The target is a YbbR-like domain-containing protein from Clostridia.

Target sequence: MEKVMVSAPPGVHVVTPVVEPAEVLVSGPESILENVQSAHVEVDTGGAQENFVHILPVVGSGNSLDDKYQIMVSPSMAKVFIPVVMGGFEKRVPVEVVLTGAPAAGYEMKRVVVQPQEIRIFGYRDMLNSINHLSTYPVNISGKDRSFTTSAGIKIPASVDTETVAVNVFVDVKQK

Starting nanobody, numbered sequentially like the target: EVQLVESGGGLVQAGGSLRLSCVASGITFLNYSMAWYRQPPGNERDWVATIANTRTGYADSVKGRFTVSRDNAKNTLYLQMNSLEPEDTATYYCWDEDSEIWGQGTLVTVSS

Structure prediction before any mutation:
């Protein structure tokens, strides 16, 4: 199995591409396979600064001079998604705070507030439609005996850009 | 198989600087979102910094002192730590969100 890489023309700023499938089976005579170093999809956006979604052929590459001979790539096509920030779709989604641990004995958590409560995400329409919220990395409340505020990082899905990577979280802890 | 290897830790005096590296293998390029965590002695792991594409975010305790960056050509995530304080003493881990893989950690000790 070979990982599928994305190559693009110089001067095009490709945000982390999504390739589906991410790996392909490369088969053929063993002597030819020894020369295969990678599998890739060549991407030409045509200079456009818009979202890129195409189904493109997967090509084996390596020290071999003959790219048309005798290897089988399965699947032979891959869907490539490259979010280009300019001209992309956007959506506001709520932020869900993930907590771990429990407050100090005799104390309880009353509420959790996140600021901002929603953030903008950017990407292709189909990708954004599948995302209804983003979650924080866990905020640890173990042993807390008073309310506190902290920055929490956001878990960001592949090929989605966000307006921020962290939020402020207030955890309200009170004596029982 | 994806593997993450941290390096660059060591003993440093307060006010000093260190640069941590996290090299990823088994992947073509670093995933969109990568993070640094740290685990102080006897404590749980705490989020330190995230880089997603070009955006960065930091825990309050390190903001202004630490800088996260990446070099996709080298599959390497960096953490530049300046103005180090004794409370920065911890084992530092890199984290790959997509593969859900931790590195082995690199120990940073800051003496007063």
């Amino acid at each position: 199995m070979e990982k599928v890489m994305v190559s693009a023309p110089p001067g095009v700023h490709v945000v982390t591409p999504v390739v589906e499938p991410a790996e392909v089976l490369v088969s053929g005579p063993e002597s030819i396979l020894e020369n295969v170093q990678s599998a890739h999809v060549e991407v030409d956006t045509g200079g456009a600064q818009e979202n890129f979604v195409h189904i493109l052929p997967v090509v084996g590459s390596g020290n071999s001079l003959d790219d048309k001979y005798q290897i089988m790539v399965s699947p032979s096509m891959a869907k490539v998604f490259i979010p280009v920030v300019m001209g992309g779709f956007e959506k506001r989604v709520p932020v869900e705070v993930v907590l771990t641990g429990a407050p100090a004995a005799g104390y309880e958590m009353k509420r959790v507030v996140v600021q901002p409560q929603e953030i903008r995400i950017f990407g292709y329409r189909d990708m954004l439609n599948s995302i209804n919220h983003l979650s924080t990395y866990p905020v640890n409340i173990s042993g807390k005996d008073r309310s506190f505020t902290t920055s929490a990082g956001i878990k960001i899905p592949a090929s989605v850009d966000t307006e921020t990577v962290a939020v402020n979280v207030f955890v309200d802890v009170k004596q029982k | 198989e994806v593997q993450l290897v941290e390096s660059g830790g060591g003993l440093v005096q307060a006010g000093g600087s260190l640069r941590l590296s996290c090299v990823a293998s088994g992947i073509t390029f670093l995933n969109y979102s990568m993070a640094w965590y740290r685990q102080p002695p006897g404590n749980e792991r705490d989020w330190v910094a995230t880089i997603a594409n070009t955006r960065t975010g930091y825990a309050d305790s390190v903001k202004g002192r630490f800088t996260v960056s990446r070099d996709n050509a080298k599959n390497t995530l960096y953490l530049q730590m300046n103005s180090l304080e004794p409370e920065d003493t911890a084992t530092y881990y890199c984290w790959d969100e997509d593969s859900e893989i931790w590195g082995q950690g690199t120990l940073v000790t800051v003496s007063s």

All structures and binding outcomes here are predicted by a computational model, not measured.

## Mutant 1

Binder Thr28 has no steady contact, Tyr32 touches target Val160 and Asp161, and binder Arg55 forms a salt bridge with that aspartate. What happens to affinity when Thr28 to Trp, Tyr32 to Leu and Arg55 to Tyr are introduced?

Predicted affinity falls, and no reliable binding pose emerges. Losing the salt bridge may contribute. The starting nanobody remains the template, the best design so far, from which each mutant is made and against which it is judged.

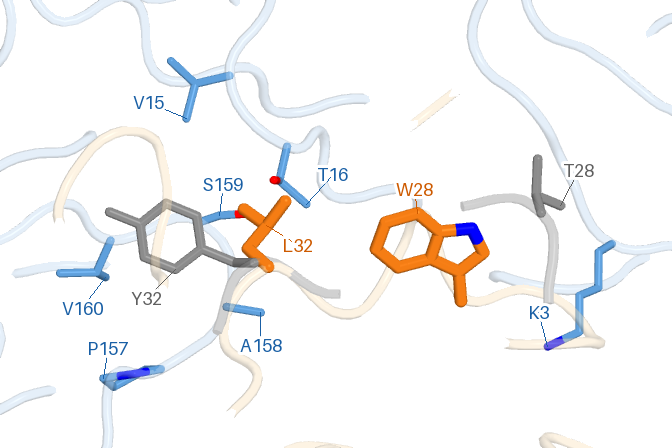
Tyr32 to Leu and Thr28 to Trp overlaid on the template near target Thr16 and Val160, with old side chains gray, new ones orange and target residues blue. Each close-up shows one of several predicted models, with close polar atoms joined by dashes; only those that persist from model to model count as bonds in the text.

## Mutant 2

Binder Thr56 grazes target Val165, and binder Tyr58 grazes target Ser151. Briefly, what do Thr56 to Ser and Tyr58 to Asn do to binding?

They impair predicted binding, so the template stays. The mutant's placement is uncertain, and such faint contacts do not explain the loss.

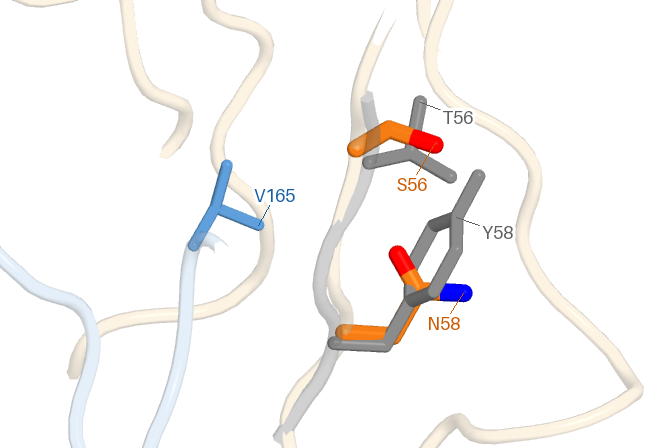
Thr56 to Ser and Tyr58 to Asn overlaid on the template near target Val165.

## Mutant 3

Binder Ala52 brushes target Ile156 and Val165, while binder Asn53 and Glu97 rest against target Val15 and Lys155, respectively. How do Ala52 to His, Asn53 to Arg and Glu97 to Val change affinity?

They are predicted to raise it greatly, and this becomes the template. His52 lies against target Ile156 and hydrogen-bonds to the Val160 backbone. Arg53 meets target Asp161 and bonds to the Ala158 backbone, while Val97 makes only light contact. Binder Ser33 and Thr50 also gain hydrogen bonds. A better grip on this target loop probably helps, though no single change can be credited.

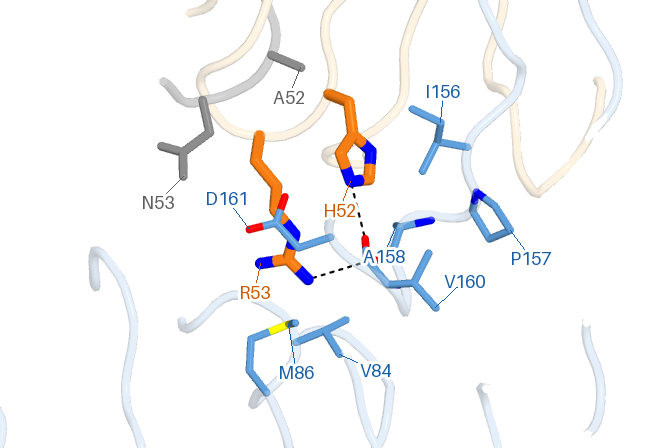
Asn53 to Arg and Ala52 to His beside target Ile156, Ala158, Val160 and Asp161.

## Mutant 4

Binder Phe29 sits against target Val53, Val80 and Phe81, and binder Val97 skims target Tyr137, Lys155 and Ile156. What are Phe29 to Asp and Val97 to Met likely to do to binding?

They are expected to diminish it sharply, and neither is kept. Met97 reaches target Lys155, but Asp29 finds no steady partner, plausibly because a charge suits that hydrophobic patch poorly. Binder Ser33 and Thr50 lose their new hydrogen bonds.

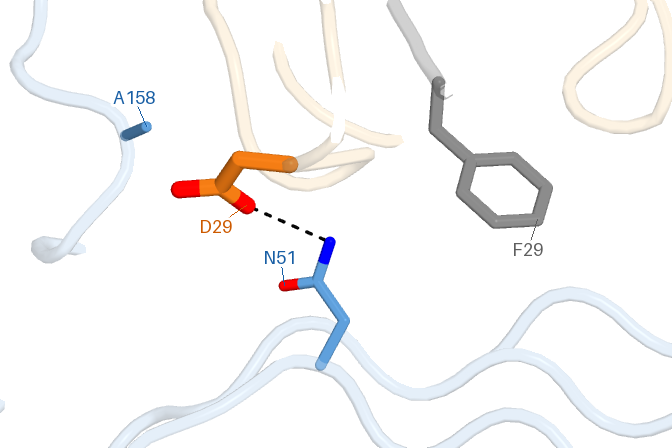
Phe29 to Asp, with target Asn51 and Ala158.

## Mutant 5

Binder Thr54 has no lasting contact, and Gly57 just reaches target Val165. Should we expect Thr54 to Ser and Gly57 to Ala to boost binding?

Yes, a large boost is predicted, and both enter the template. Ser54 still lacks a partner, Ala57 brushes target Gly153, Val165 and Ala166, and binder Asp98 gains contact with target Pro157. The added methyl may fill a gap or steady the backbone, but these modest contacts hardly explain so large a gain.

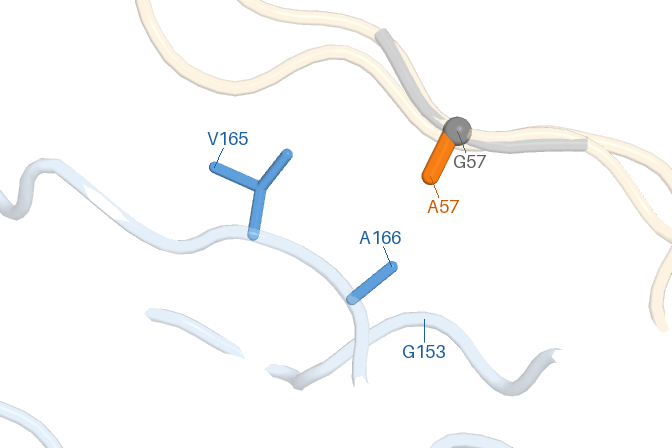
Gly57 to Ala beside target Gly153, Val165 and Ala166.

## Mutant 6

Binder Leu30 has no steady partner, and Tyr32 now only grazes target Thr16, Pro17 and Ala158. What happens to affinity with Leu30 to Ser and Tyr32 to Arg?

Predicted affinity holds about steady, and the template is unchanged. Ser30 stays unengaged and Arg32 skims target Ala158, suggesting that neither position carries much of the interface.

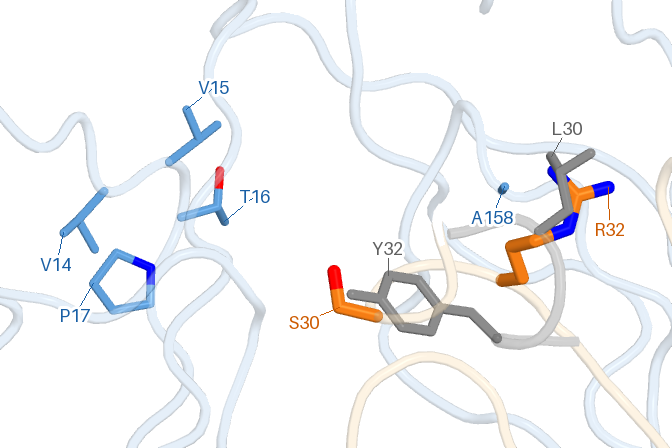
Tyr32 to Arg and Leu30 to Ser, with target Thr16, Pro17 and Ala158.

## Mutant 7

Binder His52 hydrogen-bonds to the target backbone at Ile156 and Val160, and binder Arg53 engages target Thr16, Pro83 and Asp161. Binder Tyr58 grazes target Ser151, while binder Asp98 holds target Pro157 and Ala158. In short, how does binding fare with His52 to Phe, Arg53 to Lys, Tyr58 to Asn and Asp98 to Glu?

Modelled binding is impaired, so the template stands. Asn58 and Glu98 preserve the old contacts. Phe52 lies against target Ile156 but cannot form histidine's hydrogen bonds, and Lys53 keeps only the salt bridge to target Asp161. Either loss could matter.

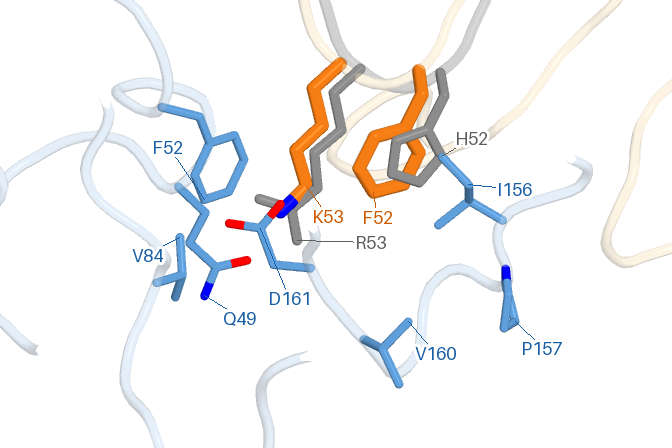
Arg53 to Lys and His52 to Phe beside target Ile156, Val160 and Asp161.

## Mutant 8

Binder Ser33 hydrogen-bonds to the target backbone at Ile156 and Ala158. Binder Tyr32 and Met34 touch the target only lightly, and Ser99 has no steady contact. How do Tyr32 to Arg, Ser33 to Gly, Met34 to Leu and Ser99 to Thr change affinity?

They raise computed affinity, and all four join the template. The new residues make faint contact at most, but binder His52 and Arg55 gain hydrogen bonds to the backbone of target Pro157 and Glu163, respectively. Removing the serine side chain may let the target loop settle differently.

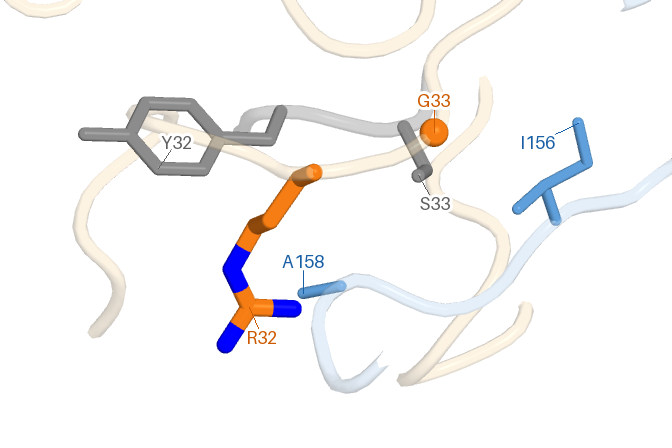
Tyr32 to Arg and Ser33 to Gly beside target Ile156 and Ala158.

## Mutant 9

Binder Thr50 hydrogen-bonds to target Tyr137, while binder His52 and Arg55 grip the target loop around Asp161. What are Thr50 to Phe, His52 to Tyr and Arg55 to Leu likely to do to binding?

They are predicted to diminish it greatly and are dropped. No dependable pose is found. Larger rings may crowd the interface, and leucine cannot replace arginine's salt bridge.

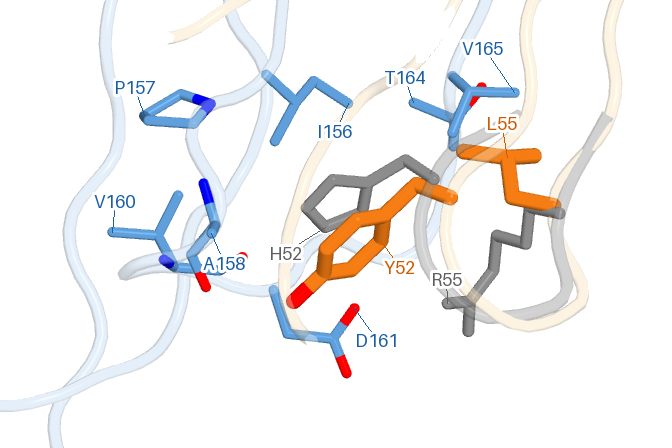
His52 to Tyr and Arg55 to Leu overlaid on the template near target Ile156, Asp161 and Val165.

## Mutant 10

Binder Arg32 and Tyr58 brush target Ala158 and Ser151, respectively. Binder Asp98 rests on target Pro157 and bonds to the Ala158 backbone. Should we expect Arg32 to Tyr, Tyr58 to Glu and Asp98 to Ser to boost binding?

No, expect a steep decline, so the template stays. Tyr32 has no steady contact, Glu58 remains peripheral, and Ser98 merely grazes target Ala158. Binder His52 also loses its bond to target Pro157, so a looser hold on the loop is a plausible cause.

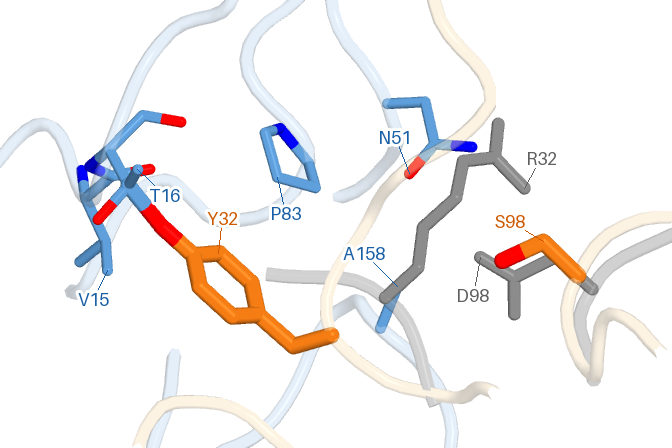
Arg32 to Tyr and Asp98 to Ser, with target Thr16, Pro83 and Ala158.

## Mutant 11

Binder Asn31 and Ala57 touch the target lightly, while His52 bonds to the backbone of target Pro157 and Val160. What happens to affinity with Asn31 to Gln, His52 to Met and Ala57 to Tyr?

Predicted affinity falls sharply, and nothing is carried forward. The binder cannot be placed reliably. Methionine lacks histidine's hydrogen-bonding groups, and tyrosine may be too bulky for position 57.

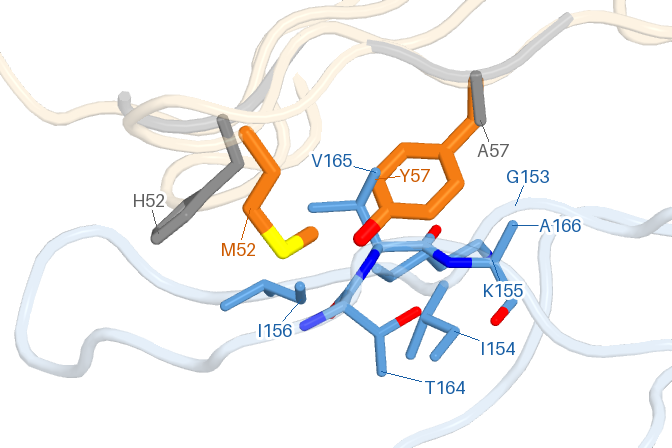
His52 to Met and Ala57 to Tyr overlaid on the template near target Gly153, Ile156 and Val165.

## Mutant 12

Binder Gly33 and Leu34 skim target Ile156 and Tyr137, respectively. Binder Arg55 pairs with target Asp161 and bonds to the backbone of Thr162 and Glu163. Briefly, what do Gly33 to Thr, Leu34 to Phe and Arg55 to Tyr do to binding?

They severely impair modelled binding, leaving the template in place. Thr33 gains a bond to the target Ile156 backbone, and Phe34 stays marginal. Tyr55 keeps only the contact with target Val165, and losing arginine's polar network probably outweighs the new bond.

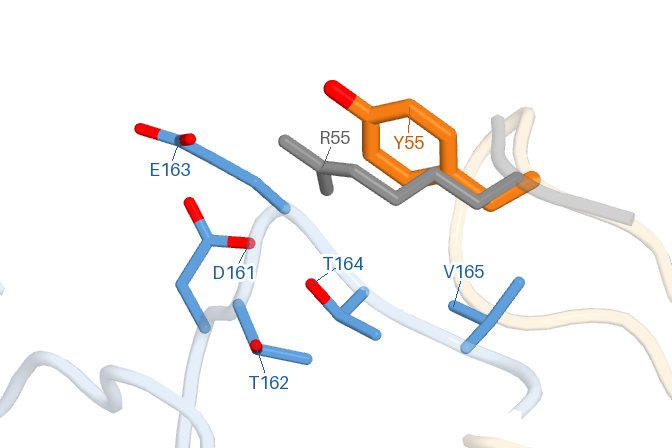
Arg55 to Tyr beside target Asp161 through Val165.

## Mutant 13

Binder Arg55 holds the target loop at Asp161, and binder Val97 now lies against target Lys155 and Ile156. How do Arg55 to Pro and Val97 to Leu change affinity?

They are predicted to lower it greatly, and both are discarded. The pose is uncertain, but proline removes the charge and may distort the binder's loop. Leucine's share is unknown.

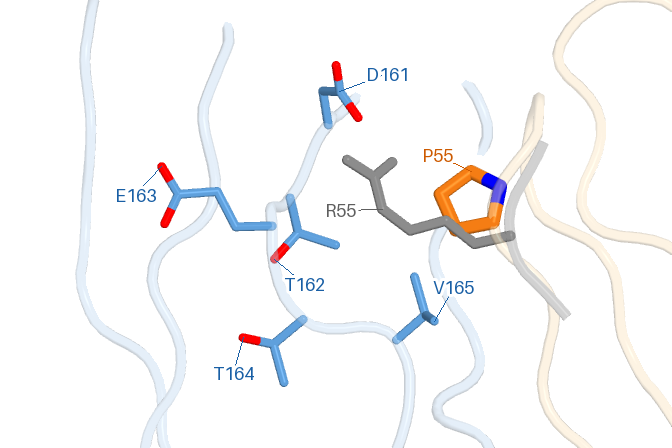
Arg55 to Pro, with target Asp161 through Val165.

## Mutant 14

Binder Phe29 now lacks steady contact and Ala57 touches lightly, while His52 and Arg53 bond to the target loop from Pro157 to Asp161. What are Phe29 to Leu, His52 to Ala, Arg53 to Asn and Ala57 to Gly likely to do to binding?

They are expected to diminish it, so the template holds. Leu29 and Gly57 contribute little contact. Ala52 touches target Ile156 without hydrogen bonding, and Asn53 bonds to target Val160 and Asp161 without a salt bridge. New backbone bonds elsewhere apparently fail to compensate.

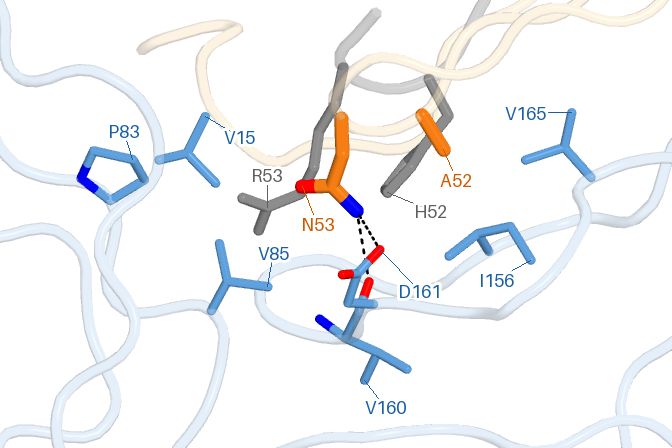
Arg53 to Asn and His52 to Ala beside target Ile156, Val160 and Asp161.

## Mutant 15

Binder Ala35, Arg53 and Val97 contact target Tyr137, Asp161 and Lys155, respectively. Should we expect Ala35 to Tyr, Arg53 to Ala and Val97 to Ile to boost binding?

No, expect a large decline, and the template is retained. No convincing pose emerges. Alanine forfeits a salt bridge, and the new tyrosine may collide with target Tyr137.

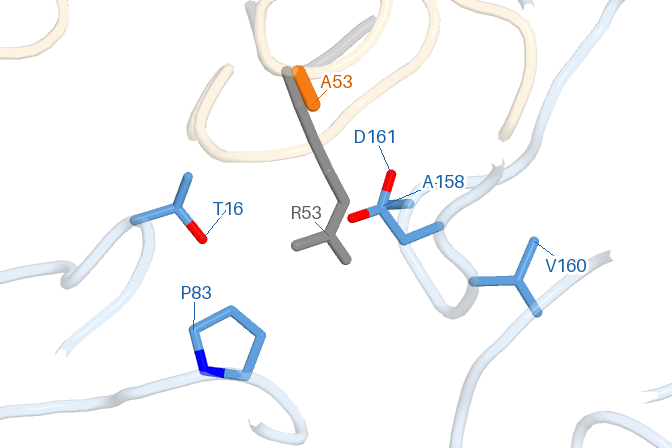
Arg53 to Ala overlaid on the template near target Ala158, Val160 and Asp161.

## Mutant 16

Binder Arg55 and Asp98 bond to the target loop, and Thr56 grazes it. Binder Trp95 lies against target Tyr137 and Lys155. What happens to affinity with Arg55 to Tyr, Thr56 to Trp, Trp95 to Lys and Asp98 to Phe?

Computed affinity falls steeply, and the changes are rejected. With no reliable pose, the cause is uncertain, but losing polar anchors and a broad aromatic contact together is probably costly.

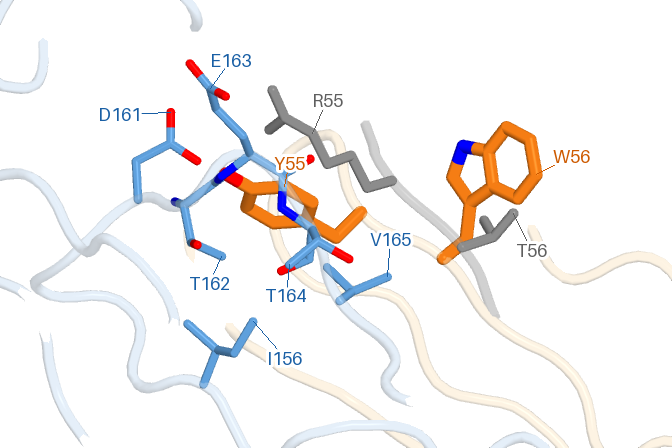
Arg55 to Tyr and Thr56 to Trp overlaid on the template near target Asp161, Glu163 and Val165.

## The final design

Mutant 8 is the best overall, combining its changes with those of mutants 3 and 5. It is predicted to bind far better than the starting nanobody, with a confidently modelled interface.

Final sequence: EVQLVESGGGLVQAGGSLRLSCVASGITFLNRGLAWYRQPPGNERDWVATIHRSRTAYADSVKGRFTVSRDNAKNTLYLQMNSLEPEDTATYYCWDVDTEIWGQGTLVTVSS

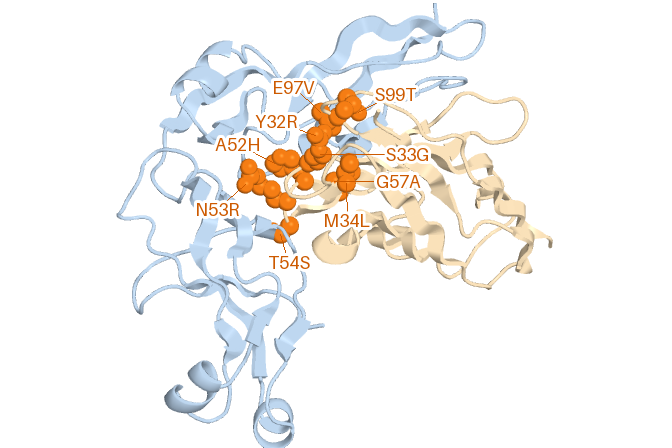
The final complex, with the target pale blue, the binder pale orange and side chains that differ from the start as orange spheres.

## What this target wants

The predictions favor polar side chains that grip the target loop from Ile156 to Val165. Binder His52 and Asp98 hydrogen-bond to its backbone, while Arg53 and Arg55 both bond to the backbone and pair with target Asp161.

A second patch centers on target Tyr137, surrounded by the binder's aromatic Tyr37, Trp47 and Trp95, small Ala35 and hydrogen-bonding Thr50. Compact residues also feature in the favored design: Gly33, Ala57 and Val97, the last against target Lys155 and Ile156.

The predictions argue against replacing binder His52, Arg53 or Arg55, shortening Asp98, or adding bulk at binder positions 35, 50, 57 and 97. Because every mutant combines changes, these preferences for individual positions remain inferences.